Nanobody substitutions against glycine cleavage system H protein

The target was glycine cleavage system H protein from Gloeobacter violaceus: MALEYPEELKYLDSHEYLRVEGDTVVVGVTSYAVDQLGDIVFVSLPEEGDRINRGDSFGSIESVKAVEELYAPLSGTVLSVNTVAVEDPALIGSDPYGDGWLIKVRLADPADELGETMTAEEYRERVEG

The starting nanobody was: QVQLVESGGGMVQPGGSLRLSCAASGFKFKLYGMSWVRRAPGKGPEWVSTISAFSVLRYYADSVKGRFTISRDNAKNTLYLQMNSLKPEDTALYYCARVELILPRVLYADHWGQGTQVTVSS

A model of the two together, with the target as the first chain:
């Protein structure tokens, strides 16, 4: 069964996606990451108000197979954290692009904070060949 | 066909600097992570540094942290390694490698260059 890569999102080779909504960016993990991880049992996320910096870990995700770092695709201030997903991590696996989002980040200057990313087509090519 | 061609090696005194380059062709360079790996005389391969596709993530072996800087120019399809404060133990053949970053987090090199020799001696 083919995995989904919504065209409106931006992607990284570390398997995070970004949904850009003005000066706010929603960050989560891709359907590819979910597929590779298997059953997700725990997630650790920052707190509202925390500063994150591009390239640094902002949290972790644990499955029955592995524990992986979650990497900040951009720099900014955490506006909100998906506490529903923290309480029910399976949501990340079942709806990674919808209710399974992880954090929302406010950019002070979107042009300066939002670096290069992959399109859905580029990401699909990279992970599925 | 994937091709990786390293250059910039040479002889340098301890404390000196060199900048290695790796020209990439035959694939969409910007979509792949890249690594530098070195092989000293009589030793097996030693991982040096890895950079993700858009330079978000950069990793270094403990032996080179603070002295070496990995970078890339996706417009020129070129990978770089700036090597400062070179030591005799940095003497090695340096290879450019194309890597996969797969989950769980594993770095797998699927293509390699021919290497460029770095010699650090008095």
């Amino acid at each position: 069964m083919a995995l989904e890569y919504p065209e409106e999102l931006k992607y990284l080779d570390s398997h995070e996606y970004l949904r850009v909504e003005g000066d706010t960016v929603v960050v989560g993990v891709t359907s590819y990451a979910v597929d590779q991880l298997g059953d997700i049992v725990f997630v650790s996320l920052p707190e509202e108000g925390d500063r994150i910096n591009r390239g640094d870990s902002f949290g972790s995700i644990e499955s029955v197979k592995a524990v992986e770092e979650l990497y900040a695709p951009l720099s900014g201030t955490v506006l909100s954290v998906n506490t529903v997903a923290v309480e029910d991590p399976a949501l990340i696996g079942s709806d990674p692009y919808g209710d399974g989002w992880l954090i929302k980040v406010r950019l002070a200057d979107p042009a300066d904070e939002l670096g290069e990313t992959m399109t859905a087509e580029e990401y699909r090519e990279r992970v599925e060949g | 066909q994937v091709q990786l061609v390293e250059s910039g090696g040479g002889m340098v005194q301890p404390g000196g600097s060199l900048r290695l380059s790796c020209a990439a062709s035959g694939f969409k360079f910007k979509l792949y992570g890249m690594s530098w790996v070195r092989r000293a005389p009589g030793k097996g391969p030693e991982w040096v540094s890895t950079i993700s596709a858009f330079s978000v993530l950069r990793y270094y072996a403990d032996s080179v942290k603070g002295r070496f800087t990995i970078s890339r120019d996706n417009a020129k399809n070129t990978l770089y390694l700036q090597m400062n404060s070179l030591k005799p133990e940095d003497t090695a053949l340096y290879y450019c490698a194309r890597v996969e970053l797969i989950l769980p987090r594993v770095l797998y090199a699927d293509h390699w260059g021919q290497g460029t020799q770095v010699t650090v001696s008095s």

All structures and effects on binding described here came from computation, not from measurement.

The first design combined Val56Ser in CDR2 with Glu100Tyr in CDR3 (numbered sequentially along each chain), and it was far less likely to bind, by the model, than the start. Val56 had rested against target Arg54, and Glu100 had formed a salt bridge with target Arg126. The variant could not be placed reliably. Losing either the nonpolar contact or the charge pair could have hurt, and the start remained the running best.

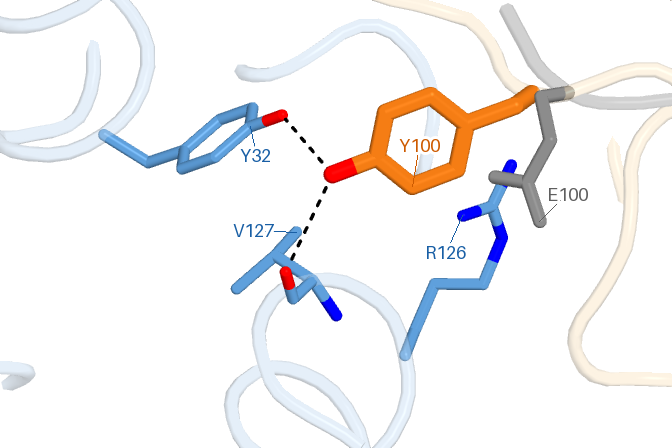
Glu100Tyr near target Tyr32, Arg126 and Val127, with the old side chain gray, the new one orange and target residues blue. These views use one predicted model apiece and draw its polar contacts as dashes; the text follows the consensus of the predictions, so the two can differ.

Tyr32Phe, in the binder's CDR1, was predicted to bind much more weakly. The tyrosine had lain against target Arg126, whereas phenylalanine gave no dependable binding geometry. Only the hydroxyl was removed, which suggested that a polar group mattered here, although the contacts showed no hydrogen bond to explain it.

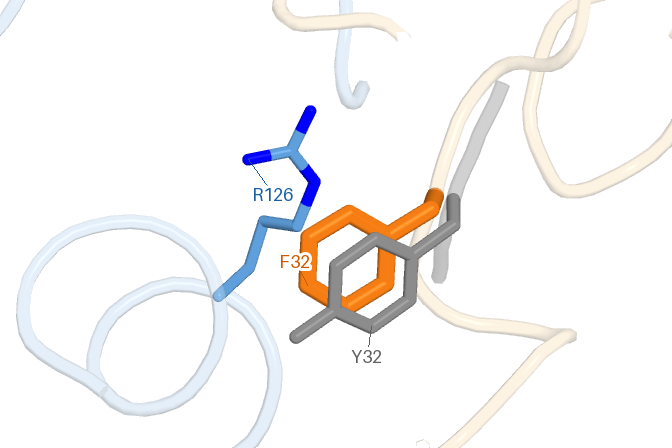
Binder Tyr32Phe beside target Arg126.

With Lys28Tyr, also in CDR1, the model made binding far less likely. Lys28 had packed against Glu125 on a target helix and formed a salt bridge with it. The variant's placement was uncertain, but a neutral ring cannot supply that charge pairing, which probably explained the loss.

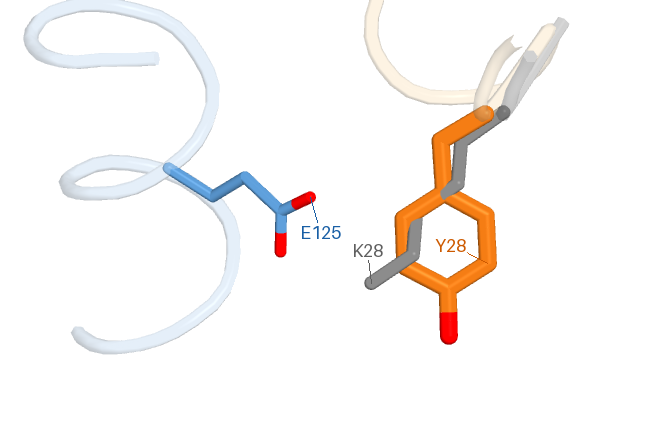
Lys28Tyr beside target Glu125.

Arg105Ser, in CDR3, was predicted to bind more tightly and became the running best. Arginine had made a salt bridge with target Glu68, hydrogen-bonded to the Glu69 backbone and touched Tyr71. Serine kept the backbone hydrogen bond to Glu68 and replaced the salt bridge with a hydrogen bond. Nearby, binder Ile102 gained contacts with target His15 and Gln36, while binder Leu103 left His15 and Ala33. The smaller residue may have let this version of the loop settle better.

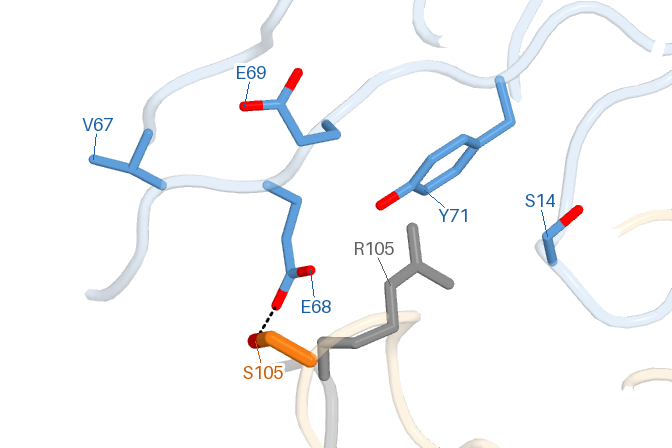
Arg105Ser with target Ser14, Glu68, Glu69 and Tyr71.

Adding Leu103Asp to the Ser105 design sharply weakened predicted binding. This CDR3 leucine had sat against target Gln36, Leu37 and Glu68. No trustworthy pose emerged for aspartate, which presumably gave up hydrophobic contact while bringing a negative charge near Glu68.

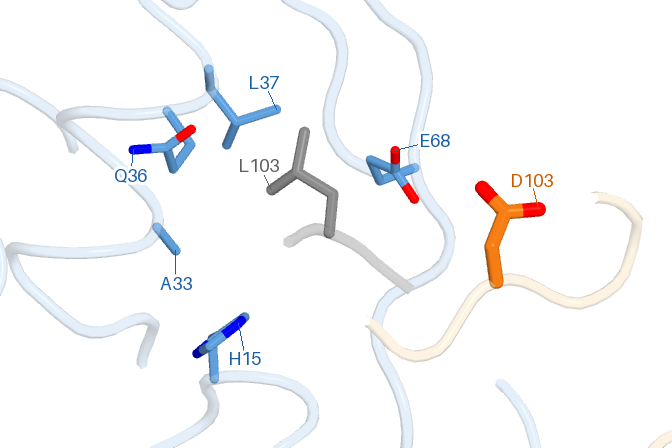
Leu103Asp, overlaid on the earlier pose, with target His15, Ala33, Gln36, Leu37 and Glu68.

Ile102Phe, next door in CDR3, was much less likely to bind than the running best, by the model. Isoleucine had contacted target Gln36 and made a backbone hydrogen bond to target His15. The larger ring may not have fitted the loop as it then stood, though the modelled complex was too uncertain to tell.

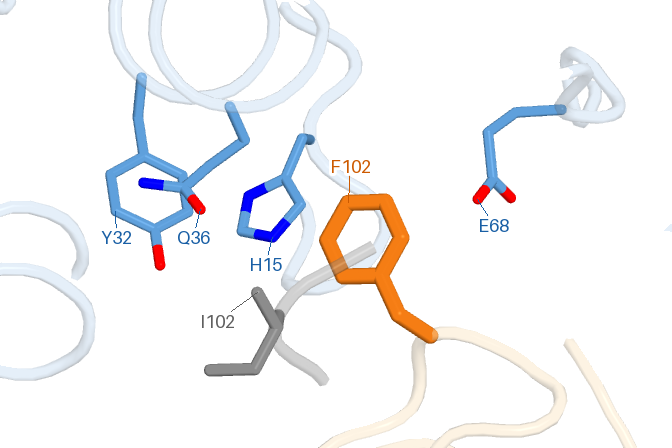
Ile102Phe, overlaid on the earlier pose, with target His15, Tyr32, Gln36 and Glu68.

The next design paired Leu31Ala in CDR1 with Leu101Tyr in CDR3 and was predicted to bind far more weakly. Leu31 had nestled against target Met118, Glu122 and Arg126, and Leu101 had made a backbone hydrogen bond to target His15. Alanine may have left a gap, or tyrosine may have crowded the interface. The variant lacked a reliable pose, and neither substitution could be singled out.

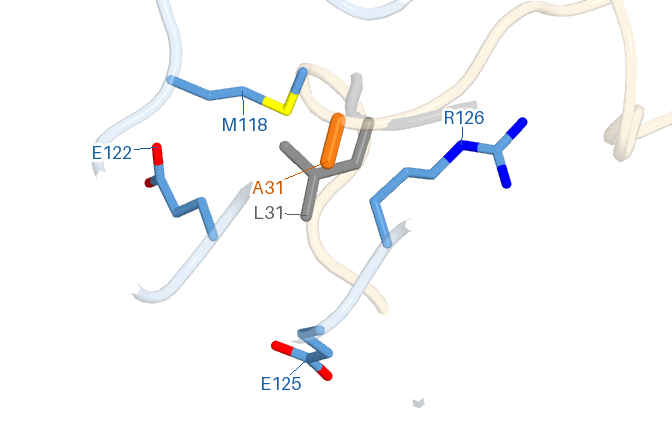
Leu31Ala with target Met118, Glu122, Glu125 and Arg126.

By the model, Leu57Tyr in CDR2 made binding less likely. Leucine had touched target Gly55 and Tyr71. Tyrosine kept those contacts and added hydrogen bonds to target Ser14 and the Tyr71 backbone, while binder Val56 lost contact with target Leu12. The contacts did not clearly explain the decline.

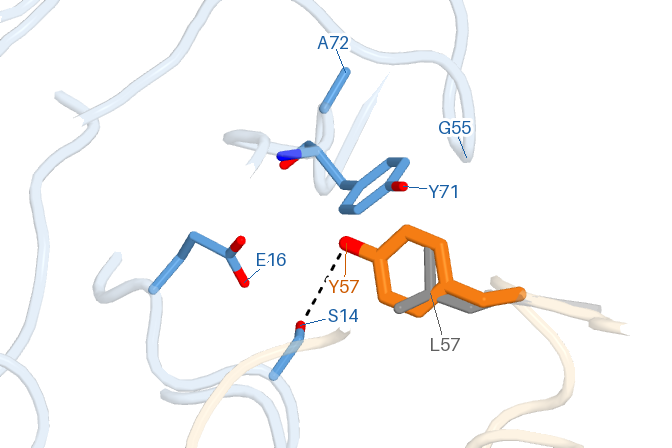
Leu57Tyr with target Ser14, Glu16, Gly55, Tyr71 and Ala72.

Pro104Gly, in CDR3, was predicted to bind much more tightly, and it joined Ser105 in the running best. Proline had pressed against target Glu68 and Tyr71, whereas glycine only grazed that strand. New hydrogen bonds appeared elsewhere, linking binder Gly33, Phe54 and Glu100 to target Asp13, Arg54 and His15, respectively, although binder Leu57 and Ile102 lost some contacts. Removing the rigid ring plausibly let the nanobody seat itself better.

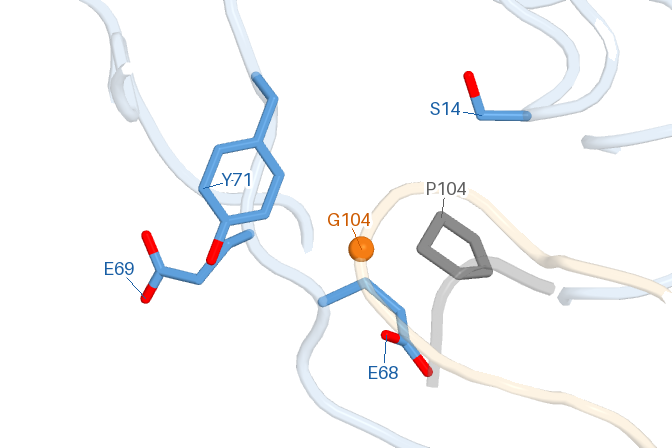
Pro104Gly with target Ser14, Glu68, Glu69 and Tyr71.

At the same position, Gly104Asn left the binder far less likely to bind, by the model. Asparagine made more contact than glycine, lying against target Glu69 and Tyr71 and hydrogen-bonding to the Glu69 backbone. Since both proline and asparagine trailed glycine, small size or backbone freedom seemed to matter more here than side-chain contact.

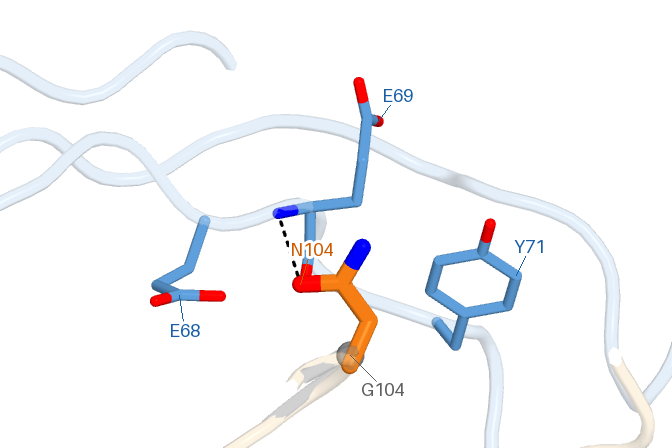
Gly104Asn with target Glu68, Glu69 and Tyr71.

Back in CDR1, Leu31Ile was predicted to bind more weakly than the running best. Isoleucine preserved the packing with target Met118 and Arg126 and the backbone hydrogen bond to Arg126, but lost contact with Glu122. Branching closer to the backbone apparently suited this helix surface less well.

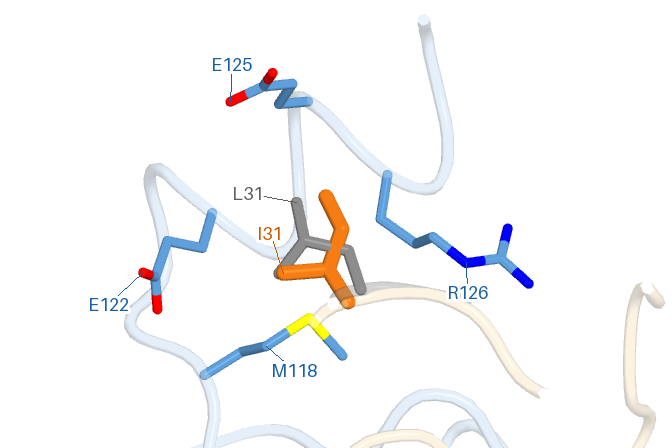
Leu31Ile with target Met118, Glu122, Glu125 and Arg126.

Leu57Tyr and Ile102Phe were then made together, giving tighter predicted binding and a new running best. Leu57 had touched only target Tyr71. Tyrosine also reached target Leu12, Gly55, Ala72 and Pro73, and hydrogen-bonded to Glu16 and the Tyr71 backbone. Phe102 kept isoleucine's contacts with target Ala33 and Leu37 and added His15, Gln36 and Glu68. The broader aromatic coverage seemingly outweighed contacts lost elsewhere, including those with target Arg54.

Each substitution had been unfavorable alone while position 104 was proline. Gly104 may have let the binder accommodate the rings, but neither was tried singly with glycine, so their separate contributions remained unknown.

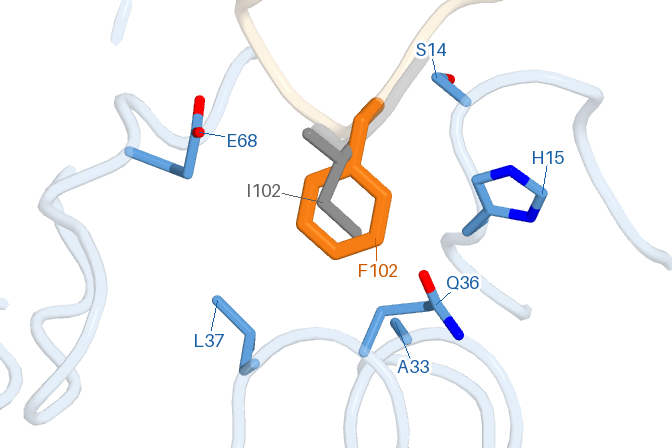
Ile102Phe with target Ser14, His15, Ala33, Gln36, Leu37 and Glu68.

Phe54His, in CDR2, was less likely to bind, by the model. Histidine lay along the same target loop as phenylalanine, at Glu116, Thr117 and Met118, while binder Tyr57 lost touch with target Gly55. The more polar ring was perhaps a poorer partner for the methionine.

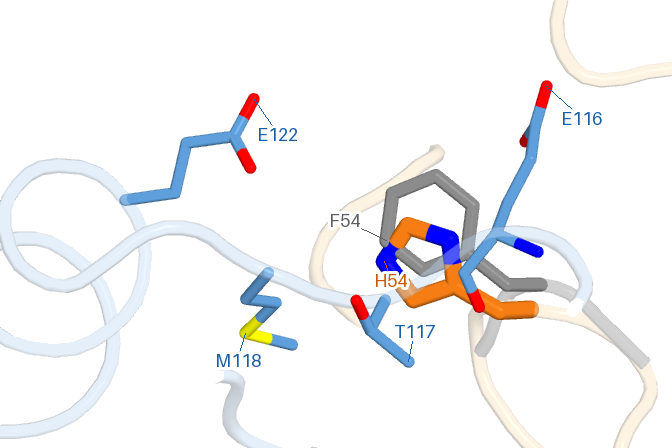
Phe54His with target Glu116, Thr117, Met118 and Glu122.

For Glu100Trp with Gly104Asn, both in CDR3, predicted binding was far weaker. Tryptophan leaned on target Arg126 but gave up the salt bridge. Asparagine touched target Glu69 and Tyr71, but lacked the backbone-to-backbone hydrogen bond that Gly104 by now made with Glu69. Its earlier result made asparagine a likely contributor, leaving tryptophan's share unresolved.

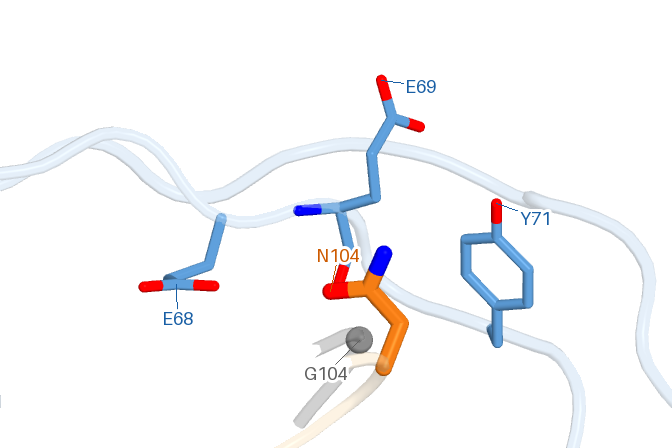
Gly104Asn beside target Glu68, Glu69 and Tyr71.

Ser105Arg restored the starting residue and left predicted binding about the same, so the running best kept serine. A salt bridge replaced the hydrogen bond to target Glu68. Binder Gly104 lost its backbone bond with target Glu69, while binder Val56 gained one to target Arg54. Serine's earlier advantage therefore seemed to depend on the surrounding residues.

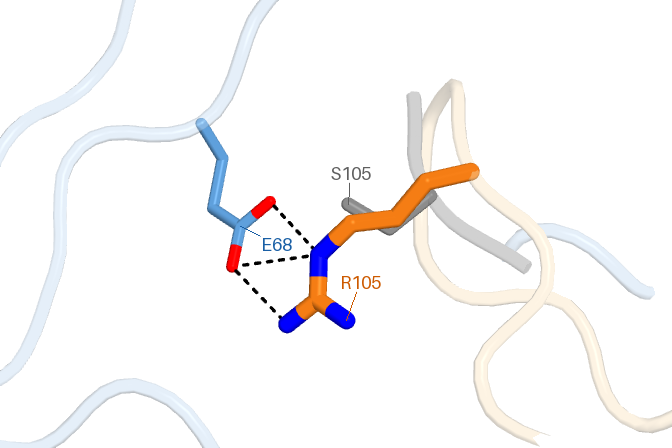
Ser105Arg beside target Glu68.

The best design overall carried Leu57Tyr, Ile102Phe, Pro104Gly and Arg105Ser. It had a confidently modelled interface and was predicted to bind far more tightly than the start. Its sequence was: QVQLVESGGGMVQPGGSLRLSCAASGFKFKLYGMSWVRRAPGKGPEWVSTISAFSVYRYYADSVKGRFTISRDNAKNTLYLQMNSLKPEDTALYYCARVELFLGSVLYADHWGQGTQVTVSS

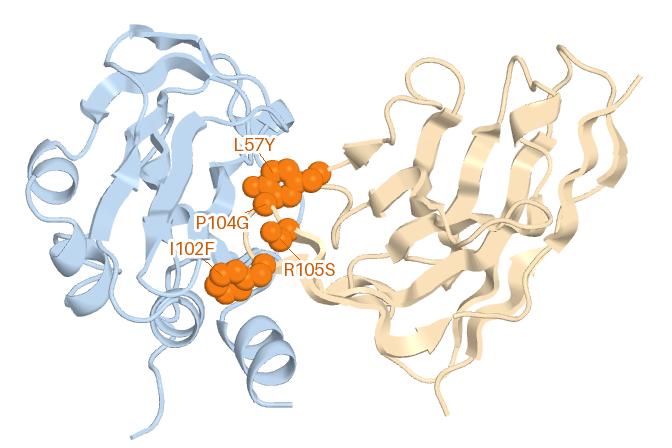
The final complex, with the target pale blue, the binder pale orange and side chains that differ from the start as orange spheres.

Against this target, the predictions favored complementary charges along the helix bearing Glu122, Glu125 and Arg126. Binder Lys30, Lys28 and Glu100 supplied them, although only Lys28 was tested alone. Packing nearby was sensitive to small differences, with leucine preferred to isoleucine at binder position 31, tyrosine to phenylalanine at 32, and phenylalanine to histidine at 54.

Around the target strand from Glu68 to Tyr71, they favored a hydrophobic leucine at binder position 103, glycine at 104, and a polar partner for Glu68 at 105, where serine and arginine ended up comparable. With Gly104 present, they also favored the aromatic pair Tyr57 and Phe102. They argued against an acid at 103, proline or asparagine at 104, and adding either aromatic alone while the binder still had Pro104.